Reviewing a nanobody against a fasciclin-like surface protein

The target is a secreted and surface protein containing fasciclin-like repeats, from Bacillaceae; the sequence may be one domain of it.

Target sequence: MVETLKGEGPFTVFAPTDEAFNKLLKDLGITADELLARQDLKDILLYHVLPGKVMSGDLKEGMQAQTLAKKNVTISLDPVQVNEANVVTPDVEASNGVIHVIDKVLLPK

Starting nanobody, the first parent sequence, numbered straight along the chain: EVQLVESGGGLVQTGDSLRLSCAASGSTFFIYIMAWFRQAPGKQRELVARVILGLFAHYADFAKVRFTISRDTAKQTVYLQMSSLRPEDTAVYYCAVDDFDGEYWGQGTQVTVSS

Computed backbone of the complex, before any changes:
């Protein structure tokens, strides 16, 4: 039986490390509370999420992928990057998709 | 529609540990924030901890040392490990999640820490 919900997942998440998140806070000169109070927080978080399960083996040099924030990220290879962020741990399985751990927070352009 | 079920609360003594669980079901979208809040009698609800994008944890100052939030992404379950509990930690603890479509709250689980 095909549920009507199958078209809404799986998802791919580019998840920054704690160090990456703390570096963003330092670069912006703000606290975690200030970042979490931003009007655009949800857009920033959705910029880290792709529809569909995109494994590291599916990535292509120069690939454009539209995020749930409705803006694209650009994939590079050698090394594997999403925009300027390096993928440090790819293919972490999750209940409804896959997580790629990245070393920099992605900011919508 | 997301349904949240908290468990693990109870009556404990000062210095004890408890582990709270919150299971999320029914979401058709990615849940990008899972969090614990608490509300003591006569006080405003306050953040305890949250997990962002499944990996990044952010804690309120009072929780940074004694509490640990974690998420089992395979089960859509978030945990709050509480140690060195104190009477001032007595509160109803609420699970909350954000997905693409909205914010959802559980009914809460009571934690009571006696002297």
């Amino acid at each position: 039986m095909v549920e009507t919900l199958k078209g809404e997942g799986p998802f791919t998440v580019f998840a920054p490390t704690d160090e990456a998140f703390n570096k963003l806070l330092k670069d912006l000169g703000i606290t975690a509370d200030e970042l979490l109070a931003r009007q655009d927080l949800k857009d920033i978080l959705l910029y880290h999420v792709l529809p569909g399960k995109v494994m590291s083996g599916d990535l292509k040099e120069g690939m454009q992928a539209q995020t749930l924030a409705k803006k694209n990220v650009t994939i590079s290879l050698d090394p594997v990057q999403v925009n300027e962020a390096n993928v440090v741990t790819p293919d972490v399985e999750a209940s409804n998709g896959v997580i790629h751990v990245i070393d920099k927070v992605l900011l919508p352009k | 529609e997301v349904q949240l079920v908290e468990s693990g609360g109870g009556l404990v003594q000062t210095g004890d540990s408890l582990r709270l669980s919150c299971a999320a079901s029914g979401s058709t979208f990615f849940i990008y924030i899972m969090a614990w809040f608490r509300q003591a009698p006569g006080k405003q609800r306050e953040l305890v901890a949250r997990v962002i994008l499944g990996l990044f944890a952010h804690y309120a100052d009072f929780a940074k040392v004694r509490f640990t939030i974690s998420r089992d992404t395979a089960k859509q379950t978030v945990y709050l490990q509480m140690s060195s509990l104190r009477p001032e930690d007595t509160a109803v603890y609420y699970c909350a999640v954000d997905d693409f479509d909205g914010e959802y709250w559980g009914q809460g689980t009571q934690v009571t820490v006696s002297s």

All structures here are computer models, and whether a change strengthens, weakens or preserves binding is likewise a computed judgement, not a measurement.

1. The first design makes the replacement Leu55Phe in CDR2. This binder is predicted to bind the target just like the parent sequence, which stays in place. Leu55 rests against the target's Ala15 and Val101. Phe55 keeps both and adds the target's Ile99, while the neighboring binder residue Phe56 loses Asp18. The larger ring still suits this greasy strand surface, but the gain and the loss may roughly cancel.

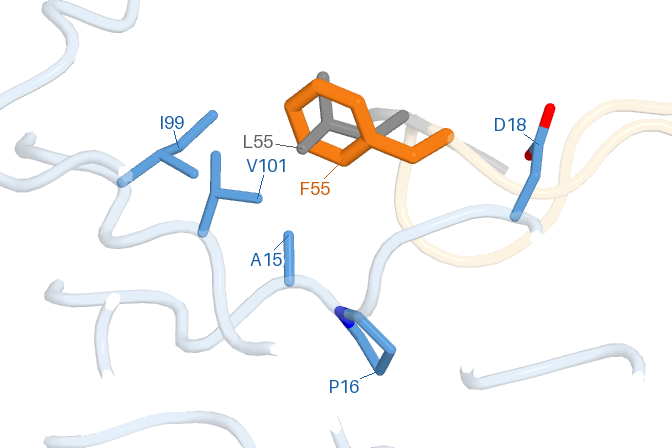
Leu55Phe, with the old side chain in gray, the new one in orange and target residues, including Ala15, Ile99 and Val101, in blue. Each close-up shows one of several predicted models, with close polar atoms joined by dashes; the text goes by what most predictions agree on, which may be fewer bonds.

2. The next replacement is Phe100Val, in CDR3. In this binder it is not expected to alter binding, and the parent sequence is kept. Phe100 lies against the target's Leu46. The smaller Val100 gives up that contact, but its backbone hydrogen-bonds to the target's Lys42, which may make up for the lost ring.

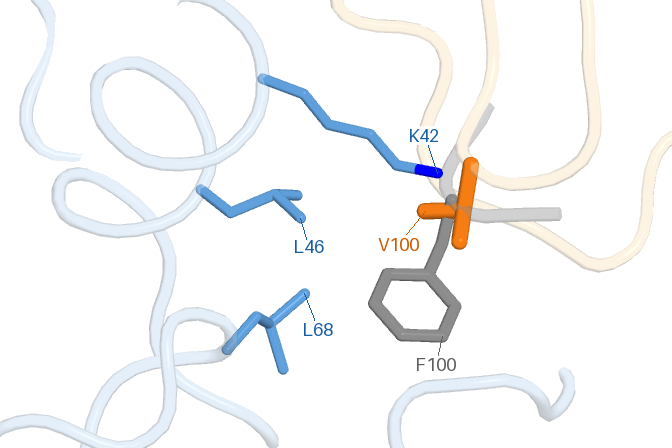
Phe100Val beside target residues Lys42, Leu46 and Leu68.

3. This design pairs Leu55Ala with Phe56Leu, both in CDR2. With them, the affinity of the binder for the target is predicted to fall, so neither is carried forward. In the parent sequence, Leu55 covers the target's Ala15 and Val101, and Phe56 reaches Asp18 and Phe21 on a helix. The model gives no reliable placement for the variant, so its new contacts cannot be read. Both side chains shrink, which probably leaves less greasy surface buried, but the pair cannot be separated.

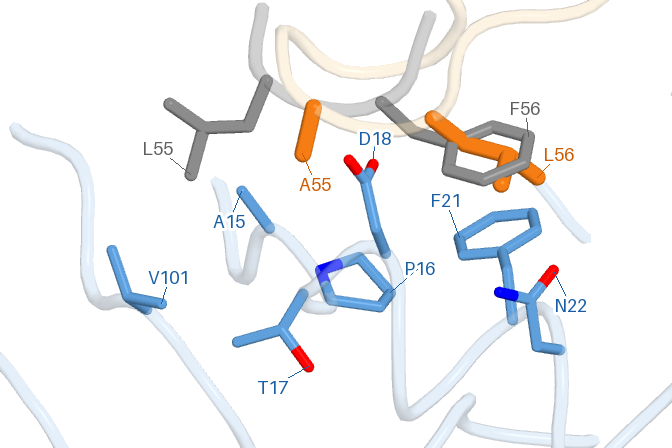
Leu55Ala and Phe56Leu near target residues Ala15, Asp18, Phe21 and Val101.

4. Phe100Leu returns to CDR3. If you make this replacement, binding to the target is predicted to stay put, and the parent sequence stands. Leu100 touches the target's Leu46, just as Phe100 does. One greasy side chain stands in for another, so an aromatic ring does not seem essential here.

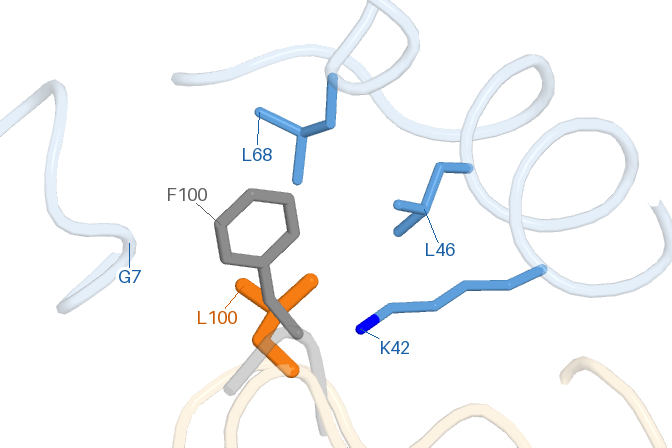
Phe100Leu beside target residues Gly7, Lys42, Leu46 and Leu68.

5. Three replacements come together: Thr28His and Ile33Val in CDR1, and Ile52Asp in CDR2. With them, this binder is predicted to grip the target far worse, and the parent sequence is retained. Thr28 has no steady contact to lose, whereas Ile33 and Ile52 both sit against the target's Leu45. The variant's placement is uncertain. A likely contributor is Asp52, which puts a negative charge where a greasy side chain met leucine, though the three changes are not tested apart.

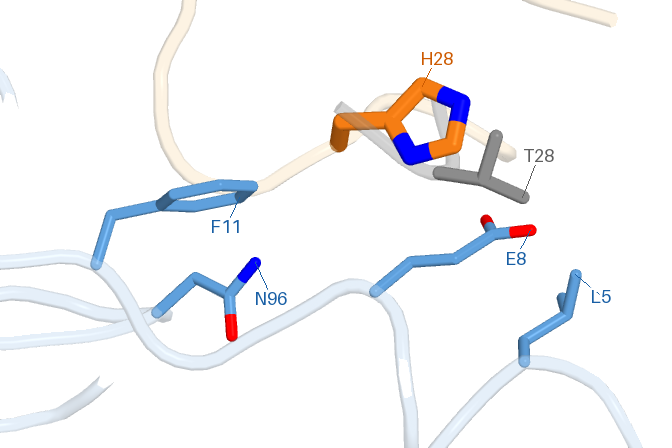
Thr28His, laid onto the earlier design's pose, near target residues Leu5, Glu8, Phe11 and Asn96.

6. Phe56Asn is made alone, in CDR2. The complex between the target and this variant is predicted to bind less tightly than the parent sequence, which remains. Phe56 lies against the target's Asp18 and Phe21. No trustworthy pose shows what Asn56 does instead, but a small polar side chain is a poor match for the ring of Phe21, a plausible reason for the loss.

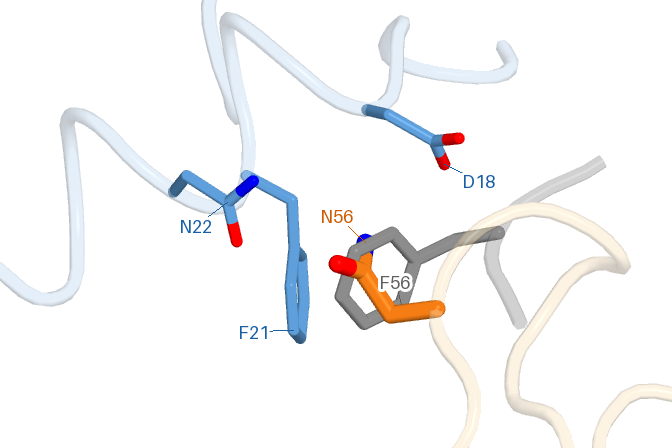
Phe56Asn near target residues Asp18, Phe21 and Asn22.

7. This design combines Thr28Asn and Tyr32Arg in CDR1 with Leu55Pro in CDR2. It is predicted to bind the target more loosely, and none of the three is kept. Tyr32 covers the target's Lys42, Leu45 and Leu46; Leu55 covers Ala15 and Val101. The new contacts cannot be modeled with confidence. Arg32 would bring a positive charge toward the positive Lys42, which may hurt, but the blame cannot be assigned within the trio.

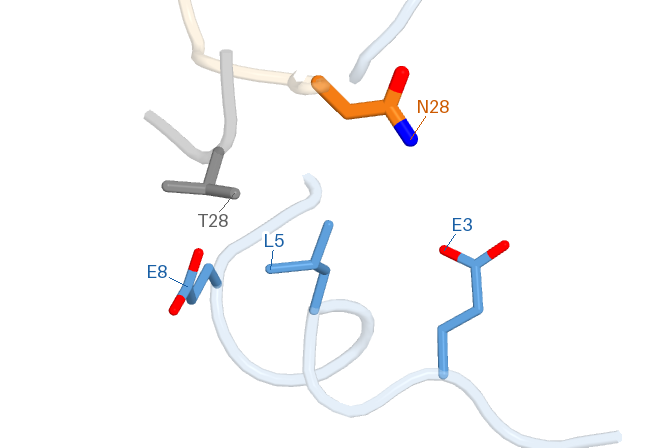
Thr28Asn, laid onto the earlier design's pose, near target residues Glu3, Leu5 and Glu8.

8. Thr28Asn appears again, now with Leu55Val and Phe56Lys. In this binder the set is predicted to reduce binding sharply, and the parent sequence holds. Residues 55 and 56 lose their original side chains together, and the model settles on no dependable pose. Lys56 replaces an aromatic ring near the target's Phe21 with a charged chain, a probable cost even with Asp18 nearby. How much each change contributes is unknown.

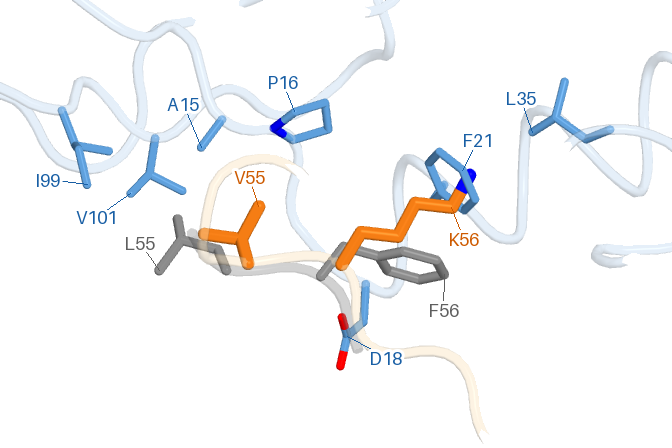
Leu55Val and Phe56Lys, laid onto the earlier design's pose, near target residues Ala15, Asp18, Phe21 and Val101.

9. Phe30Arg in CDR1 is joined by Leu55Ser in CDR2. With both, affinity is predicted to fall, and the parent sequence is unchanged. Phe30 sits against the target's Phe11, Val13 and Val49, a greasy strand surface, and Leu55 against Ala15 and Val101. Although the new pose is unclear, both replacements put polar or charged groups where greasy ones were, which likely weakens the fit.

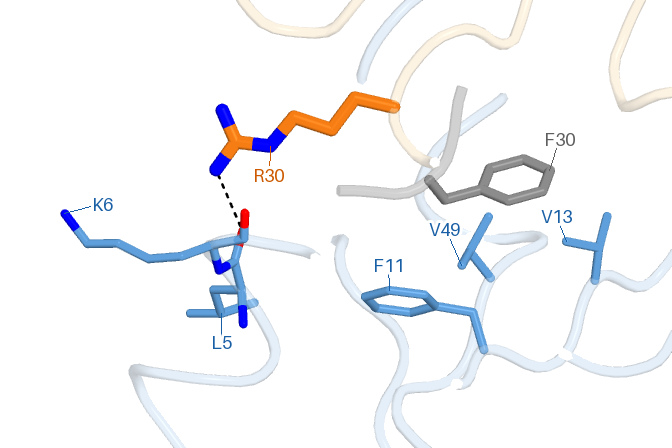
Phe30Arg near target residues Phe11, Val13 and Val49.

10. Phe56Met and Ala57Lys in CDR2 are made with Phe100Tyr in CDR3. If you make all three, binding to the target is predicted to go up by a large margin, and the variant becomes the new parent sequence. Met56 keeps the target's Phe21 and trades Asp18 for Pro16. Lys57 forms a salt bridge with Asp18 and a backbone hydrogen bond to it, where Ala57 made only slight contact. Tyr100 keeps Leu46, adds Leu5 and Lys42, and its backbone bonds to Lys42. Opposite charges at Lys57 and Asp18 may help, but the credit belongs to the set.

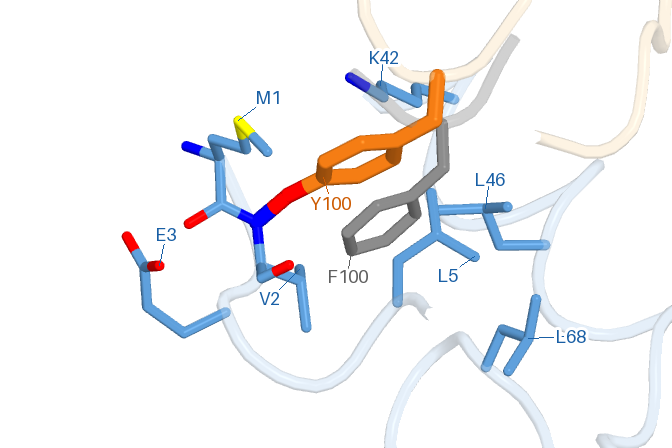
Phe100Tyr near target residues Leu5, Lys42 and Leu46.

11. Thr28Asn is now paired with Gly54Tyr in CDR2. With them, this binder is predicted to grip the target better, and both are carried forward. Asn28 makes only slight contact with the target's Leu5, Gly7 and Glu8. Gly54 touches nothing steadily, while Tyr54 covers Val13 and Ile99. Lys57 loses its salt bridge with Asp18, so that bridge is evidently not indispensable to the prediction. The new aromatic surface at Tyr54 is a likely help, though the pair is untested separately.

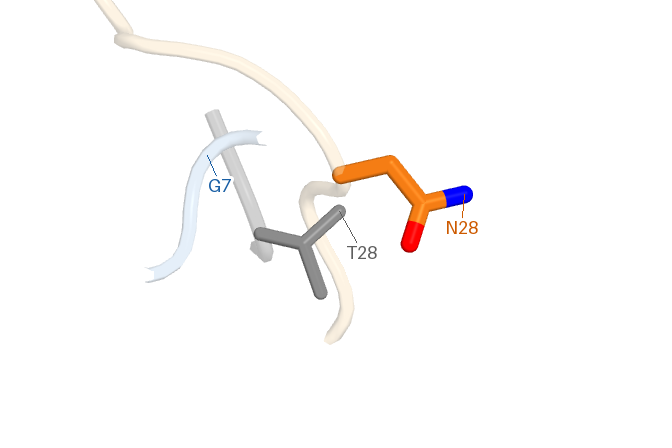
Thr28Asn beside target residue Gly7.

12. Phe29Val and Tyr32Glu in CDR1 are combined with Tyr100Asp in CDR3. The complex between the target and this variant is predicted to bind as tightly as the parent sequence, which is kept. Glu32 and Asp100 each form a salt bridge with the target's Lys42. Glu32 keeps Leu45 but loses Leu46; Asp100 gives up Leu5, Leu46 and the backbone bond to Lys42. Val29 adds only faint touches. Charge attraction may offset the lost packing.

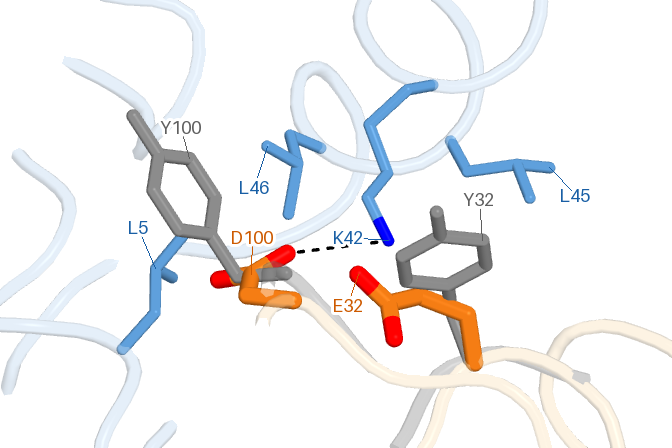
Tyr32Glu and Tyr100Asp near target residues Leu5, Lys42, Leu45 and Leu46.

13. This design carries Ser27Thr and Phe30Val in CDR1 and Tyr54Ser in CDR2. It is predicted to bind the target more loosely, and the parent sequence stays. Val30 keeps Val13 and gains Ile99 but loses Phe11 and Val49; Ser54 only grazes Ile99. Residue 27 has no steady contact either way. The binder shifts, and Tyr32 loses Lys42 and Leu45. Two aromatic side chains become smaller, which probably costs buried surface.

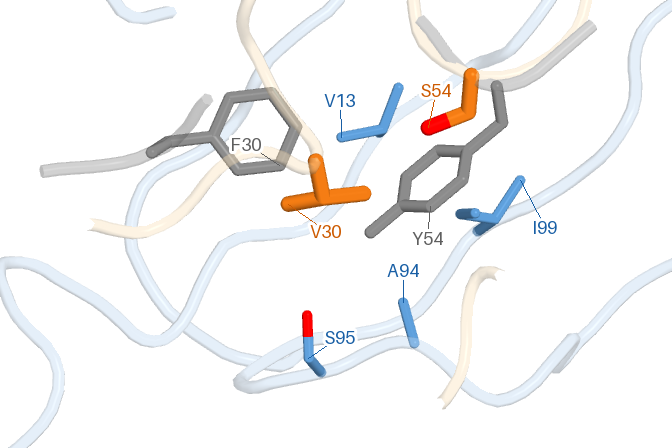
Phe30Val and Tyr54Ser, with the old binder laid onto the new pose, near target residues Val13, Ala94, Ser95 and Ile99.

14. Leu53Tyr in CDR2 is paired with Tyr100Phe in CDR3. In this binder the pair is predicted to reduce binding, so the parent sequence remains. Tyr53 keeps the target's Leu45 and His48, adds Val13, and its side chain hydrogen-bonds to the backbone of Leu45. Phe100 loses the backbone bond to Lys42. Elsewhere, Ile52 leaves Leu45 and Tyr54 leaves Val13. The bulkier Tyr53 may disturb its neighbors, offsetting its own gains.

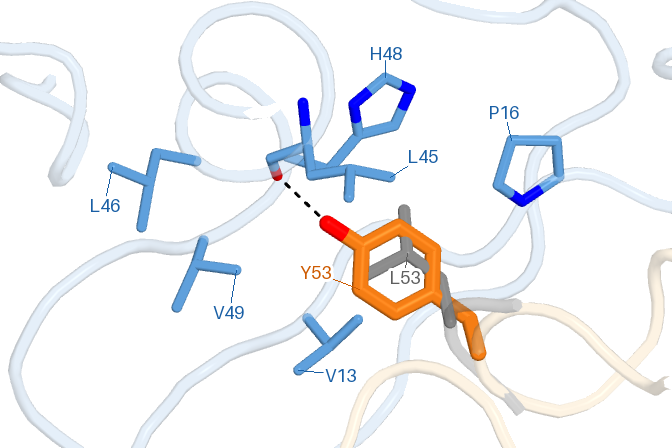
Leu53Tyr near target residues Val13, Leu45 and His48.

15. Leu53Tyr recurs, with Phe29His and Tyr32His in CDR1. With all three, affinity is predicted to fall a long way, and none is adopted. Tyr53 again gains contacts, but His32 loses the target's Lys42, Ile52 loses Leu45, and His58 loses both its hydrogen bond to Asp33 and its contact with Leu36. A new salt bridge between the binder's Arg50 and Asp33 does not rescue the prediction. The lost contacts fit the result, without showing which replacement is responsible.

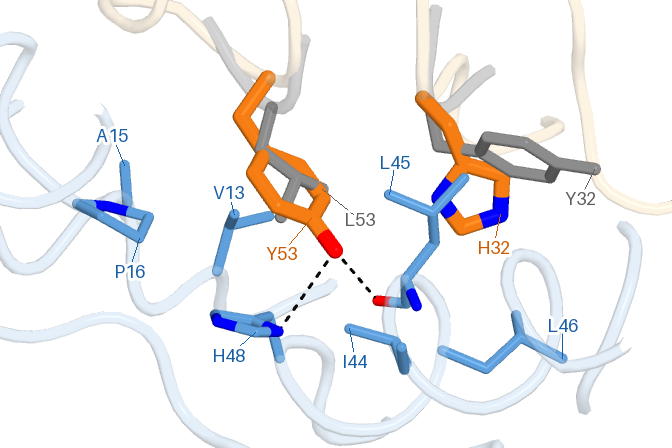
Tyr32His and Leu53Tyr near target residues Val13, Pro16, Leu45, Leu46 and His48.

16. Tyr100Glu is made alone in CDR3. If you make it, binding to the target is predicted to stay put, and the parent sequence is unchanged. Glu100 loses the target's Leu5 but keeps Leu46 and the backbone hydrogen bond to Lys42. Those retained contacts may be enough.

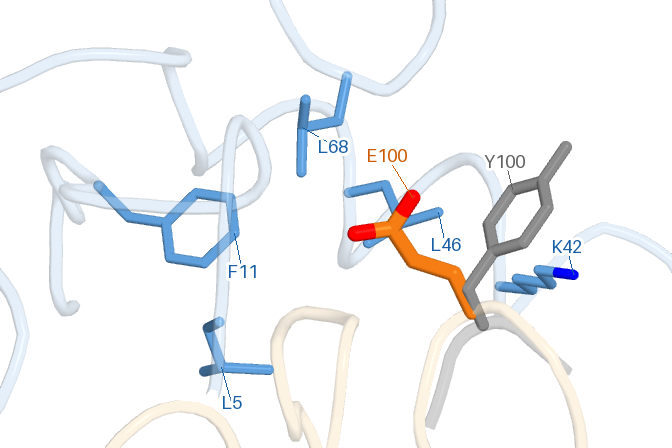
Tyr100Glu near target residues Leu5, Lys42 and Leu46.

17. Arg50Phe and Met56Val are made together in CDR2. With them, this binder is predicted to grip the target far worse, and the parent sequence is retained. Phe50 keeps Leu36 and adds Ala32; Val56 keeps Pro16 and Phe21. Tyr54 even gains a hydrogen bond to Asn96, while Ile52 loses Leu36 and Leu55 loses Pro16. These modest losses do not explain so large a drop.

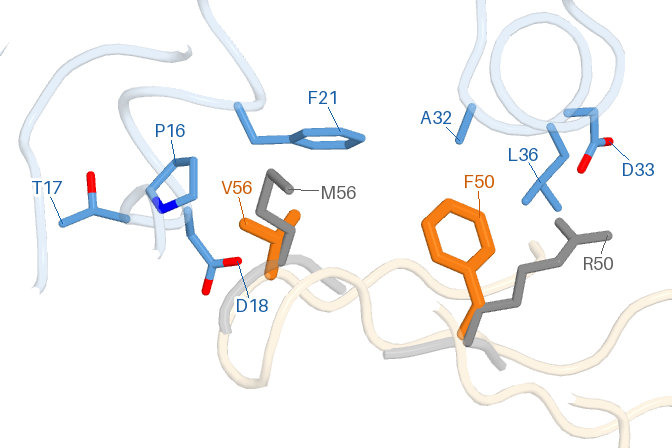
Arg50Phe and Met56Val near target residues Pro16, Phe21, Ala32, Asp33 and Leu36.

18. The last design is a single replacement in CDR1, Asn28Ser. The complex between the target and this variant is predicted to bind more tightly than the parent sequence, so it is carried forward. Ser28 itself only grazes the target's Glu8, giving up slight contacts with Leu5 and Gly7. Meanwhile, Tyr54 gains a hydrogen bond to Asn96. That bond may contribute, but the preceding design has it too, so it is not sufficient by itself.

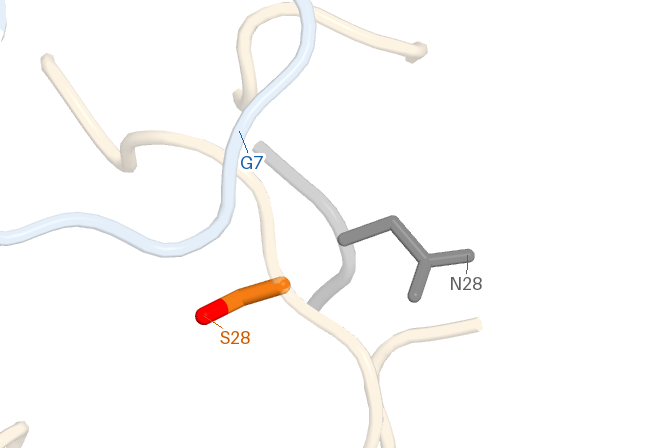
Asn28Ser beside target residue Gly7.

This last variant is the overall best, predicted to bind far better than the starting nanobody. It carries Thr28Ser, Gly54Tyr, Phe56Met, Ala57Lys and Phe100Tyr.

Final sequence: EVQLVESGGGLVQTGDSLRLSCAASGSSFFIYIMAWFRQAPGKQRELVARVILYLMKHYADFAKVRFTISRDTAKQTVYLQMSSLRPEDTAVYYCAVDDYDGEYWGQGTQVTVSS

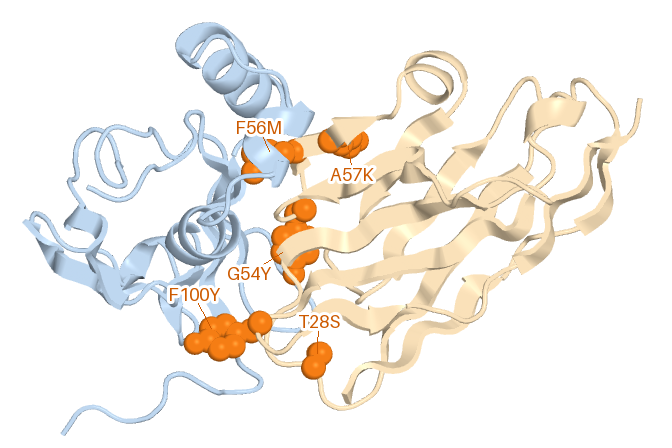
The whole final complex, with the target in pale blue, the binder in pale orange and the side chains that differ from the start as orange spheres.

What the predictions favor for this target is a broad greasy contact with a few polar links at its edges. At binder position 30, keep Phe against the target's Phe11, Val13 and Val49; Arg and Val both appear in weaker combinations. At position 55, use a sizeable greasy side chain: Leu and Phe rank alike, while Ala, Pro, Val and Ser occur only in weaker sets. At position 56, Met works within the strongest set and Phe is serviceable. Asn is worse on its own, and Lys, Leu and Val appear in losing combinations.

Tyr54 is favored for covering Val13 and Ile99, though its benefit was never isolated. Keep Leu53, since Tyr falls short in both combinations tried despite its extra contacts. Ile33 and Ile52 supply greasy contact with Leu45, and a charge at 52 looks risky. His58 is worth preserving for its link to Asp33.

Near the target's Lys42, position 32 suits Tyr, and Glu is tolerated alongside Asp100; Arg and His occur in weaker sets. Position 100 is forgiving: Val, Leu and Glu each leave the prediction unchanged when made alone. Lys57 belongs to the strongest set, and its backbone bond to Asp18 persists in the final model even without the salt bridge. At position 28, small polar Ser is favored over Asn, for reasons the contacts only partly explain.

Above all, avoid shrinking or charging the greasy center, and do not judge a replacement by its new contacts alone: several designs gain some and are still predicted to bind less well.